# Antibody Fv variants against a Rhodobacterales chemotaxis protein

Target, a chemotaxis protein from Rhodobacterales (possibly one domain of it): MTPTFQSRRTSLVPIAAALQAATVEYAESRLAFEKVSQELQAARLCQAPERVELADQSDAAVEAMEVSQERVANLMAGLQAMGGLSDFYAFVSAHNRDAT

Starting Fv, numbered sequentially along each chain: VH: QVQLPESGPRLVKPSETLSLTCSVSGESINSKHSDWTWIRQHPGKGLEWIGNIGYNGNTNYSPSLKTRLTISIDTSKNQFYLRLNSATAADTAVYYCAREFSVRSSGSPFPLDMDVWGQGTTVTVSS VL: DIVMTQSPLSLPVTPGEPASISCRSSQSLLYLLFDPRLDWYLQKPGQSPQLLIYLASKRFSGVPDRFSGSGSGTYFTLKISRVEAEDVGVYYCMQSLQFPFTFGQGTKVEIK

Predicted complex (target, then binder):
């Protein structure tokens, strides 16, 4: 049975919030990876003792990016299948203005 | 600093085994973020990735060489090895060892780069 | 196997001028949402290859900022903003998305 326009909007609010949260987690994990990658490169060249911890931090950042990217991809695919991508972008735009 | 000198016979007769050693200094070969790699370069040609071996002994081989190729590791000597059986003139090349650095030590590795290379050793396969 | 195709294969340059080398892959090199798994290496005459750029755009330590990498998906570019005499050699792109790792054919940069 095809959802009505109003039914789709009611279904989309929890999914849009989850997608926004997953996108934030990815962005934070990406920034952590970028920072530690620069520090790790320098530590690798000098064989500095902190390279081991930095490599472990990179491991964690890559795993977090993969987990959040899979969540983003799955939620985006669900929204696209429901025809809700434009409604999601409207929700995010309104939400970000309020948060700012 | 990490250094990767290659060594082994420079002349190999056809049908014999091409055997090379890479000696790793400045790092333990049993490092979980390093894959130890062989690359070759035929005369006047570009680079060809041959294969690698990780700290856990897992190997990846170029499909074109897989049936003749063995890469192995000896942690007590901090060395890794290339053996290429049934050598032919087509195996004449400069052989490099390299360190492939990667992150994510469990699951699928995320390779970042090959930042350390050996100086290369020329192997000629001829009668 | 992923095929890597470089252009041009020979690049005569005048010192002080910009240079650009392209690299095309037979499939996307993007891993998830990360930067593409694409490296650039330089092999100077008589030397081993050396890393210049990793993840398509990240300069390796000690590489001068006149070198820059860009691109995504299947098309990548290495640019040298002002070529110096020490930049001569053969430039290779390489993909590290999947085994076997594969190189482009190389671009020979030389002073004309």
């Amino acid at each position: 049975m095809t959802p009505t326009f109003q039914s789709r909007r009611t279904s989309l609010v929890p999914i849009a919030a989850a997608l926004q949260a997953a996108t934030v987690e990815y962005a934070e994990s990406r920034l952590a990876f970028e920072k530690v990658s620069q520090e790790l490169q320098a530590a690798r060249l000098c064989q500095a003792p902190e390279r081991v911890e930095l490599a472990d931090q990179s491991d964690a950042a890559v795993e977090a990016m993969e987990v959040s990217q899979e969540r983003v991809a799955n939620l985006m695919a669900g929204l696209q299948a429901m025809g809700g991508l434009s409604d999601f972008y409207a929700f995010v735009s309104a939400h970000n203005r309020d948060a700012t | 600093q990490v250094q990767l000198p290659e060594s082994g016979p420079r002349l190999v007769k056809p049908s014999e085994t091409l055997s090379l050693t890479c000696s790793v200094s400045g790092e333990s070969i049993n490092s979980k973020h390093s894959d130890w790699t062989w690359i070759r370069q035929h005369p006047g040609k570009g680079l060809e990735w041959i294969g690698n071996i990780g700290y856990n002994g897992n190997t990846n081989y170029s499909p074109s060489l897989k049936t003749r190729l063995t890469i192995s590791i000896d942690t007590s000597k901090n060395q890794f090895y290339l053996r290429l059986n049934s050598a032919t003139a087509a195996d004449t090349a400069v052989y490099y060892c390299a360190r492939e650095f990667s992150v994510r030590s469990s699951g699928s590795p995320f390779p970042l780069d090959m930042d350390v290379w050996g100086q290369g050793t020329t192997v000629t396969v001829s009668s | 196997d992923i095929v890597m195709t470089q252009s041009p294969l020979s690049l005569p340059v005048t010192p002080g001028e910009p240079a650009s080398i392209s690299c095309r892959s037979s499939q996307s090199l993007l891993y998830l949402l990360f930067d593409p798994r694409l490296d650039w290496y330089l092999q100077k005459p008589g030397q081993s290859p050396q890393l210049l750029i990793y993840l398509a755009s990240k300069r390796f330590s000690g590489v001068p900022d006149r070198f820059s990498g860009s691109g995504s998906g299947t098309y990548f570019t290495l640019k040298i903003s002002r070529v110096e005499a020490e930049d001569v050699g053969v430039y290779y792109c390489m993909q590290s998305l999947q085994f076997p790792f594969t190189f482009g054919q190389g671009t020979k940069v030389e002073i004309k």

All structures, and all gains, losses and ties in binding, were computational estimates rather than measurements.

## Variant 1

Light-chain Asp35 to Ser altered a CDR-L1 residue that formed a salt bridge with target Arg30 but lay near the like-charged Glu34. With serine in place, the binder was predicted to bind about as well as the starting design, which remained the reference. Ser35 made no steady contact, so losing the attraction and the repulsion together may have balanced out.

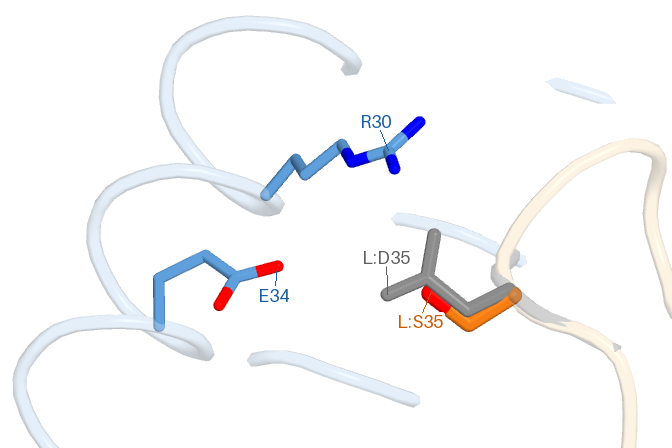
Light-chain Asp35 to Ser beside target Arg30 and Glu34, with the old side chain gray, the new one orange and target residues blue. Dashes in these pictures mark polar contacts in a single prediction; the text follows the consensus of the predictions, so the two can differ.

## Variant 2

Heavy-chain Glu27 to Thr changed a CDR-H1 residue that grazed target Gln47. The edit left predicted binding much as it was and was not kept. Thr27 only brushed target Gln47 and Arg51, suggesting a peripheral position.

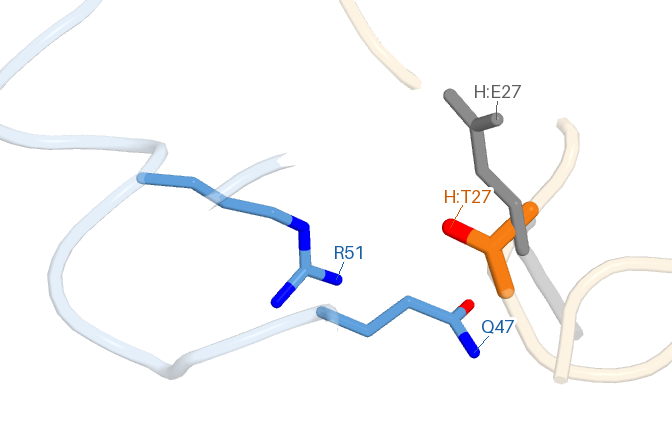
Heavy-chain Glu27 to Thr, with target Gln47 and Arg51.

## Variant 3

Heavy-chain Val103 to Tyr was paired with light-chain Phe60 to Ser. The CDR-H3 valine had rested against target Ser58 and Val62, the CDR-L2 phenylalanine against Gln41 and Leu45. The variant was computed to be strongly affinity-lowering and was dropped. It could not be placed reliably on the target. Crowding by tyrosine or loss of the phenylalanine ring could have been responsible.

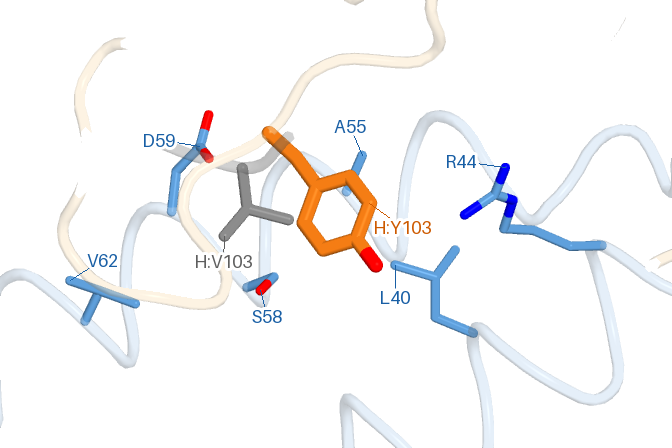
Heavy-chain Val103 to Tyr, with target residues including Ser58, Asp59 and Val62.

## Variant 4

Heavy-chain Arg99 to Val and Arg104 to His came with light-chain Tyr31 to Thr. In CDR-H3, Arg99 had sat near the like-charged target Arg44, and Arg104 had made a backbone hydrogen bond to Asp59. Tyr31, in CDR-L1, had touched and hydrogen-bonded to target Glu66. With these edits, the binder was expected to bind less well, so the reference stood. No dependable binding geometry emerged to show which edit mattered.

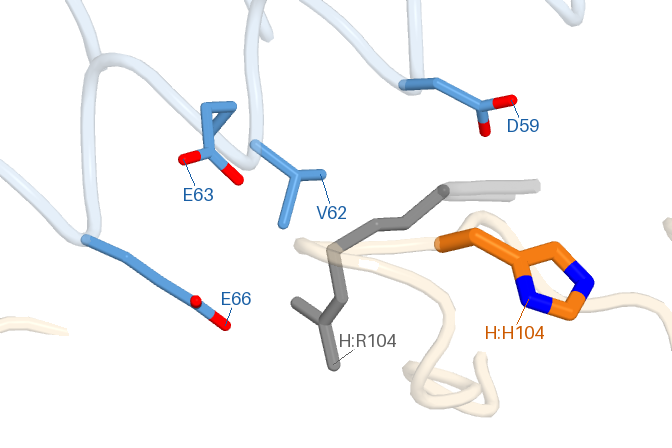
Heavy-chain Arg104 to His, with target Asp59, Val62, Glu63 and Glu66.

## Variant 5

Heavy-chain Ser34 to Asn changed a CDR-H1 residue with no steady target contact. The edit strengthened predicted binding, and this variant became the reference. Asn34 made no steady contact either. Elsewhere, heavy-chain Glu27 gained a hydrogen bond to target Gln47, heavy-chain Phe101 reached target Ala55, and light-chain Phe34 met target Arg30. The benefit may have come indirectly, through how the loops settled.

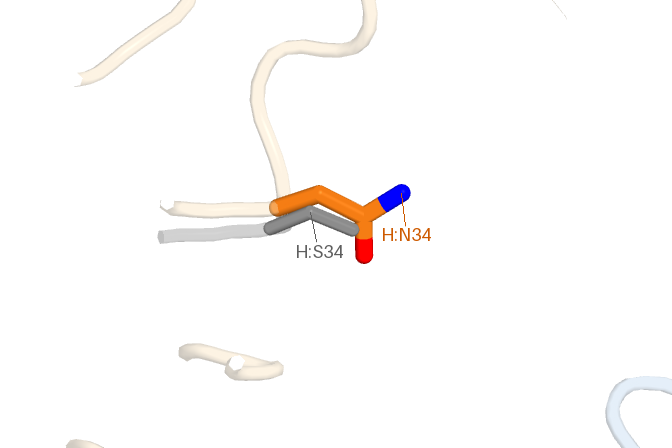
Heavy-chain Ser34 to Asn, with no target residue near enough to draw.

## Variant 6

Heavy-chain Val103 to Ser replaced a side chain nestled against target Ser58, Asp59 and Val62. The variant was modelled as sharply affinity-lowering and was set aside. Its position on the target was uncertain. In this version of CDR-H3, the small polar serine perhaps could not replace valine's nonpolar packing.

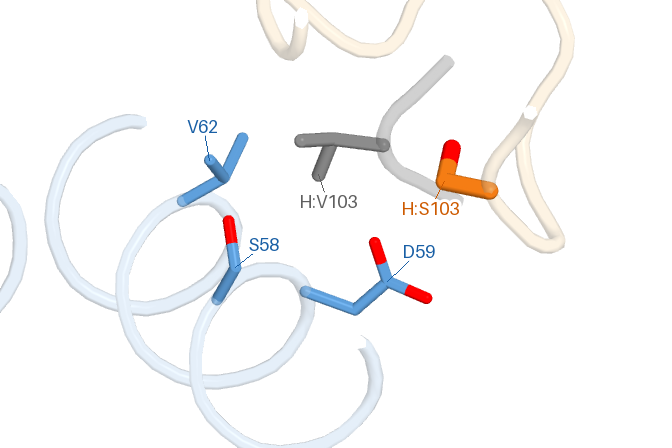
Heavy-chain Val103 to Ser, with target Ser58, Asp59 and Val62.

## Variant 7

Heavy-chain Phe101 to Glu and light-chain Phe60 to Arg exchanged two rings for charges. Phe101, in CDR-H3, had covered target Leu40, Arg44 and Ala55, while Phe60 had covered Gln41 and Leu45. With both edits, the binder was predicted to bind far worse, and neither was kept. No trustworthy pose was found. Burying charges against the target's leucines was plausibly costly, although the two effects were not separated.

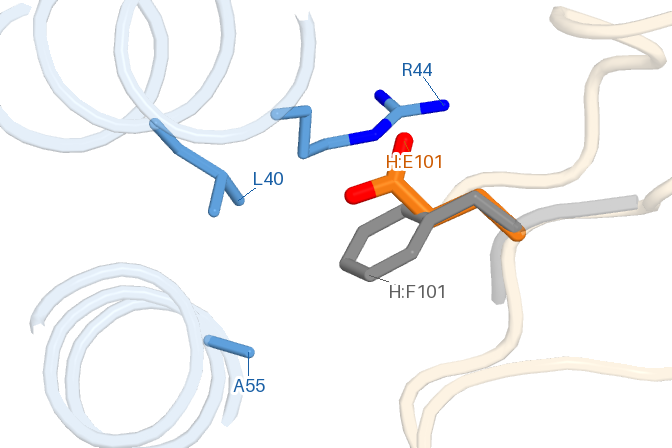
Heavy-chain Phe101 to Glu, laid onto the earlier design's pose, with target Leu40, Arg44 and Ala55.

## Variant 8

Light-chain Leu33 to Ile accompanied light-chain Tyr54 to Met. Leu33, in CDR-L1, had only skimmed target Gln69, whereas the framework Tyr54 had leaned on target Gln41 and hydrogen-bonded to it. The pair greatly weakened computed binding and was discarded. The new contacts could not be assigned. Methionine lacks tyrosine's ring and hydroxyl, a possible cause, but isoleucine might also have disturbed its loop.

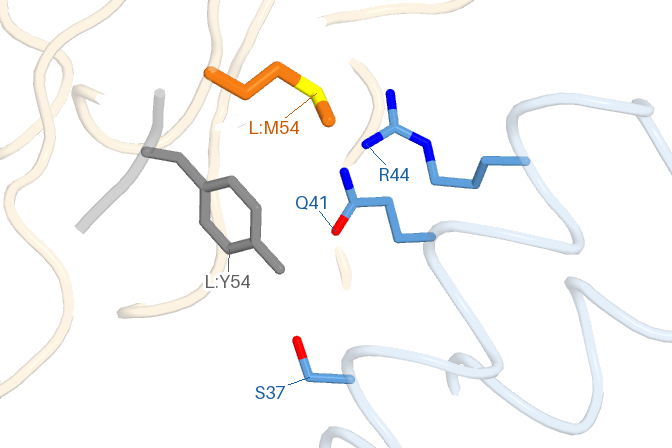
Light-chain Tyr54 to Met, with target Ser37, Gln41 and Arg44.

## Variant 9

Heavy-chain Arg104 to Tyr and Ser106 to Arg moved a positive charge along CDR-H3. Arg104 had made a backbone hydrogen bond to target Asp59, and Ser106 had hydrogen-bonded to target Glu63. The variant was predicted to be affinity-enhancing and became the reference.

Tyr104 kept the backbone bond, while Arg106 lay along target Glu63 and Glu66 and formed salt bridges with Glu66 and Glu70. Heavy-chain Lys32 also gained a salt bridge to target Asp59. A long cationic side chain likely suited this acidic helix face, though neither edit was tested alone.

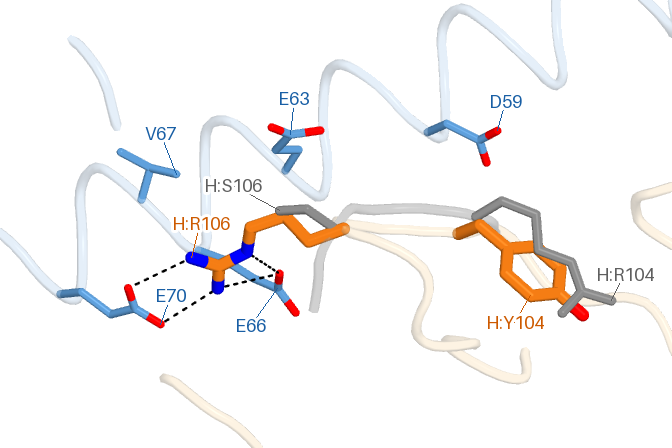
Heavy-chain Arg104 to Tyr and Ser106 to Arg, with target Asp59, Glu63, Glu66, Val67 and Glu70.

## Variant 10

Heavy-chain Arg99 to Gln, Phe101 to Asn and Asp115 to Glu altered three CDR-H3 residues around target Arg44. Arg99 had sat near it while hydrogen-bonding to target Gln47, Phe101 had covered it and Leu40, and Asp115 had packed and paired charges with it. With this trio, the binder was expected to bind much worse, and the reference stayed.

Gln99 had no steady contact, Asn101 touched only Arg44, and Glu115 kept the salt bridge without the packing. Other contacts with target Gln47 also disappeared. Lost packing may have outweighed any relief of repulsion.

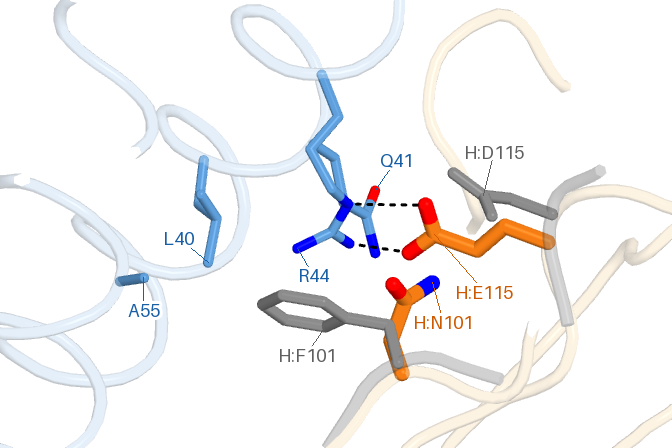
Heavy-chain Phe101 to Asn and Asp115 to Glu, with target Leu40, Gln41, Arg44 and Ala55.

## Variant 11

Light-chain Arg59 to Glu reversed a CDR-L2 charge that scarcely reached target Gln41. The edit left modelled binding essentially unchanged and was not adopted. Glu59 made no lasting contact, so charge here probably mattered little.

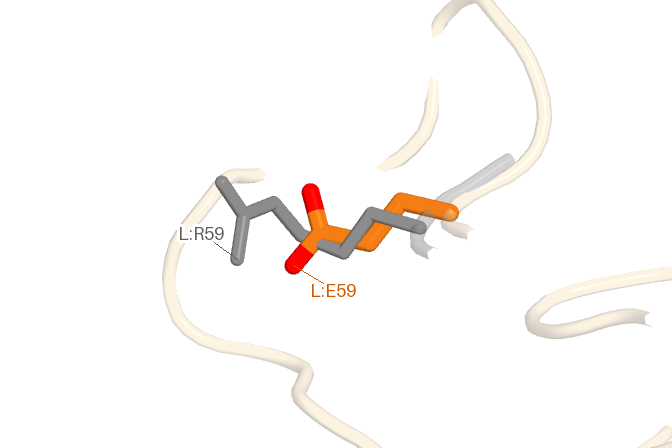
Light-chain Arg59 to Glu, with no target residue near enough to draw.

## Variant 12

Heavy-chain Asp115 to Ile removed the carboxylate that sat against target Arg44 in a salt bridge. The variant was computed to be strongly affinity-lowering and was rejected. Ile115 hardly reached Arg44, and three heavy-chain residues, Val2, Glu27 and Arg99, lost contacts with target Gln47. The charge pair likely anchored this side of the interface.

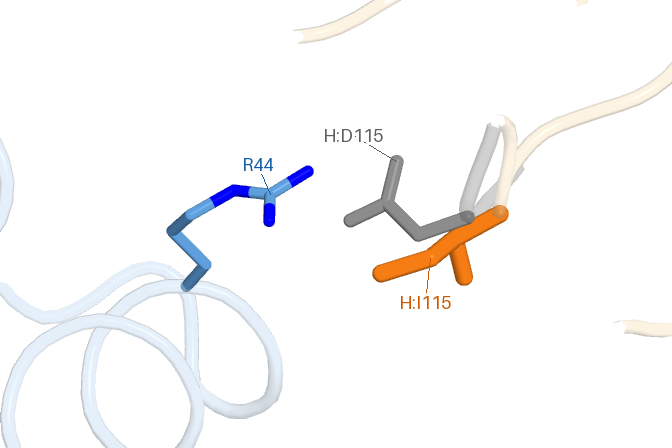
Heavy-chain Asp115 to Ile, with target Arg44.

## Variant 13

Heavy-chain Val103 to Ser was combined with light-chain Arg37 to Lys and Lys58 to Leu. Val103 had rested on target Asp59, Arg37 in CDR-L1 had no steady contact, and Lys58 in CDR-L2 had formed a salt bridge with target Glu34. With all three in place, the binder was predicted to bind far better and became the reference.

Ser103 hydrogen-bonded to target Ser58 and touched Val62, Leu58 lay against target Glu34, and Lys37 made no steady contact. In the heavy chain, Asn34 gained a hydrogen bond to target Arg44, Asp113 lost its salt bridge to that residue, and Leu112 met target Phe33. Ser103 alone had fared badly in variant 6, so its effect apparently depended on the accompanying edits or on the CDR-H3 inherited from variant 9.

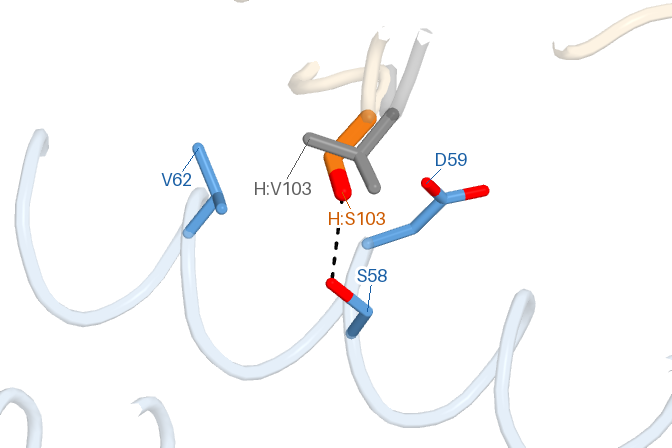
Heavy-chain Val103 to Ser, with target Ser58, Asp59 and Val62.

## Variant 14

Light-chain Leu58 to Asn put a similarly sized polar residue in place of the leucine lying against target Glu34. The edit greatly weakened predicted binding and was dropped. Asn58 held no steady contact, and CDR-L1 contacts shifted from target Glu70, Val72 and Ala73 toward Tyr26 and Met65. Leucine's nonpolar packing may have helped seat the light chain.

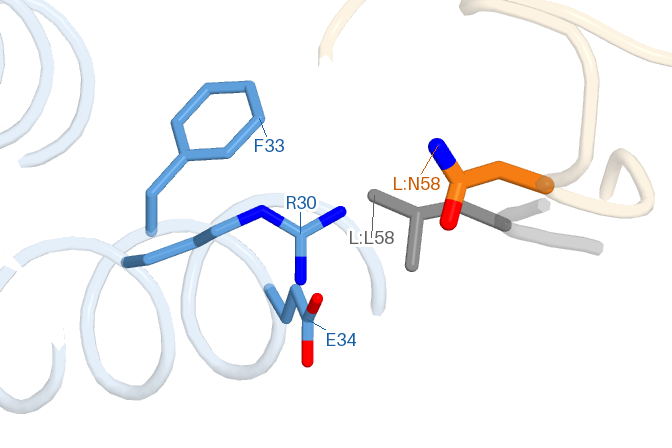
Light-chain Leu58 to Asn, with target Arg30, Phe33 and Glu34.

## Variant 15

Light-chain Phe34 to Val, Phe60 to Leu and Ser61 to Tyr were made together. Phe34, in CDR-L1, had touched target Tyr26 and Gln69, with a backbone hydrogen bond to the latter. Phe60 had covered target Gln41 and Leu45, and neighbouring Ser61 had met Gln41 through packing and a backbone hydrogen bond. The variant was modelled as affinity-lowering and was not kept.

Both backbone bonds vanished, and Leu60 no longer reached target Leu45, although Tyr61 spread over Gln41, Ala42 and Leu45. The smaller replacements for the phenylalanines may have fitted less closely.

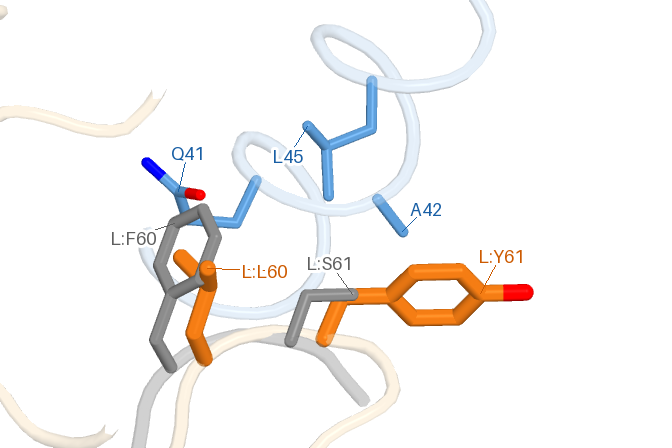
Light-chain Ser61 to Tyr and Phe60 to Leu, with target Gln41, Ala42 and Leu45.

## Variant 16

Light-chain Ser61 to Tyr was next made alone, at the serine bonded to target Gln41. With this edit, the binder was expected to bind about equally well, and the reference stood. Tyr61 kept the backbone bond and added packing against target Ala42 and Leu45, perhaps offset by lost heavy-chain contacts. The decline in variant 15 therefore probably involved one or both phenylalanine edits.

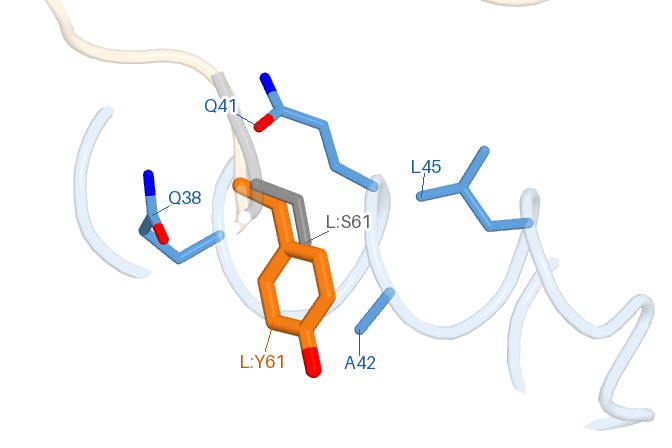
Light-chain Ser61 to Tyr, with target Gln38, Gln41, Ala42 and Leu45.

## Variant 17

Light-chain Ser57 to Glu added a charge where CDR-L2 brushed target Arg30. The edit left computed binding about level and was not carried forward. Glu57 formed a salt bridge with target Arg30 but also approached Glu34, so attraction and repulsion may have cancelled, as proposed for variant 1.

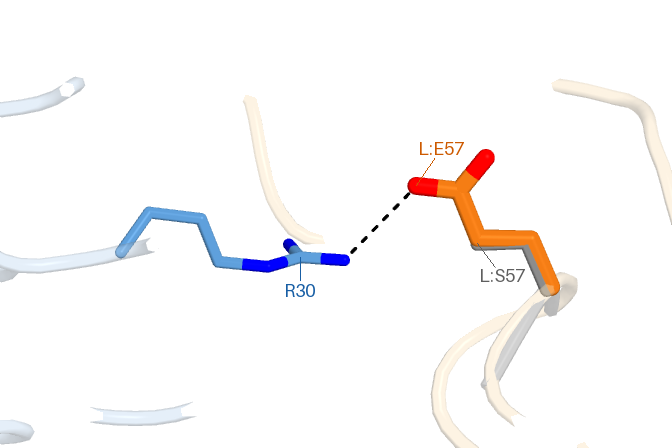
Light-chain Ser57 to Glu, with target Arg30.

## Variant 18

Light-chain Ser61 to Leu again replaced the serine that touched and bonded to target Gln41. The variant was predicted to be affinity-preserving, and the reference was retained. Leu61 kept the backbone bond and reached target Leu45, but light-chain Phe60 lost its own contact there, suggesting an even trade.

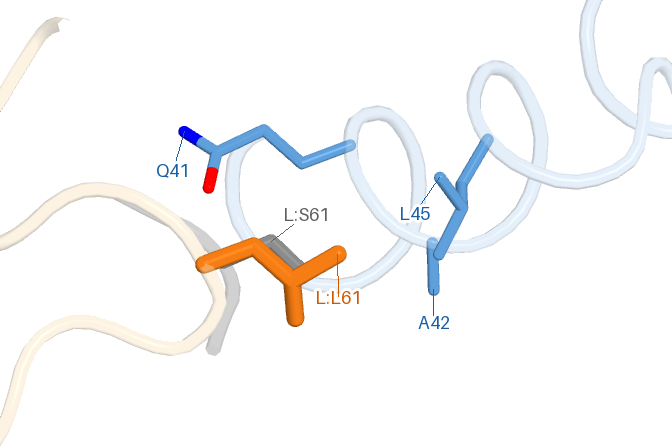
Light-chain Ser61 to Leu, with target Gln41, Ala42 and Leu45.

## Final design

Variant 13 was the best overall, with predicted binding far better than the starting design's. It carried heavy-chain Ser34 to Asn, Val103 to Ser, Arg104 to Tyr and Ser106 to Arg, plus light-chain Arg37 to Lys and Lys58 to Leu. Its interface was modelled with confidence.

Final Fv: VH: QVQLPESGPRLVKPSETLSLTCSVSGESINSKHNDWTWIRQHPGKGLEWIGNIGYNGNTNYSPSLKTRLTISIDTSKNQFYLRLNSATAADTAVYYCAREFSSYSRGSPFPLDMDVWGQGTTVTVSS VL: DIVMTQSPLSLPVTPGEPASISCRSSQSLLYLLFDPKLDWYLQKPGQSPQLLIYLASLRFSGVPDRFSGSGSGTYFTLKISRVEAEDVGVYYCMQSLQFPFTFGQGTKVEIK

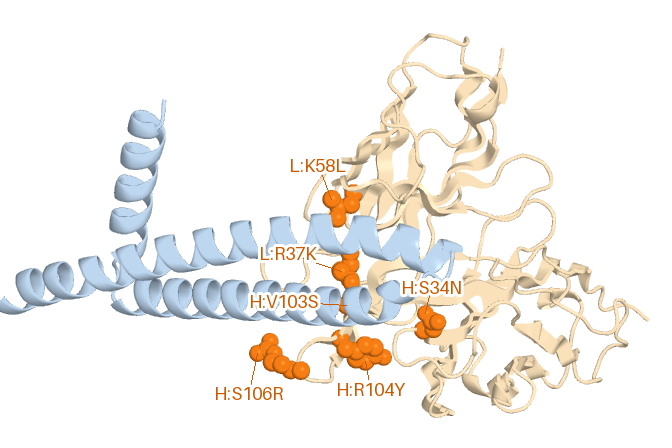
The final complex, with the target pale blue, the binder pale orange and side chains that differ from the start as orange spheres.

## What the target wants from a binder

The predictions favored complementary charges at two sites: heavy-chain Asp115 against target Arg44, and heavy-chain Arg106, introduced alongside Tyr104, against target Glu66 and Glu70. They also favored nonpolar leucine at light-chain position 58. Aromatic residues appeared worth keeping at heavy-chain 101, over target Leu40 and Arg44, and at light-chain 31, 34, 54 and 60, although these were only replaced in combinations.

Heavy-chain position 103 seemed to need a compact residue, with serine acceptable only in the later context. Asparagine was preferred at heavy-chain 34 even before it made steady contact. Light-chain 61 tolerated larger side chains that kept its backbone bond to target Gln41.

The predictions argued against removing the acid that paired with target Arg44, and generally against trading packed hydrophobic residues for polar or charged ones. They offered little reward for an acid near both target Arg30 and Glu34, or for a new contact that merely displaced a neighbour's.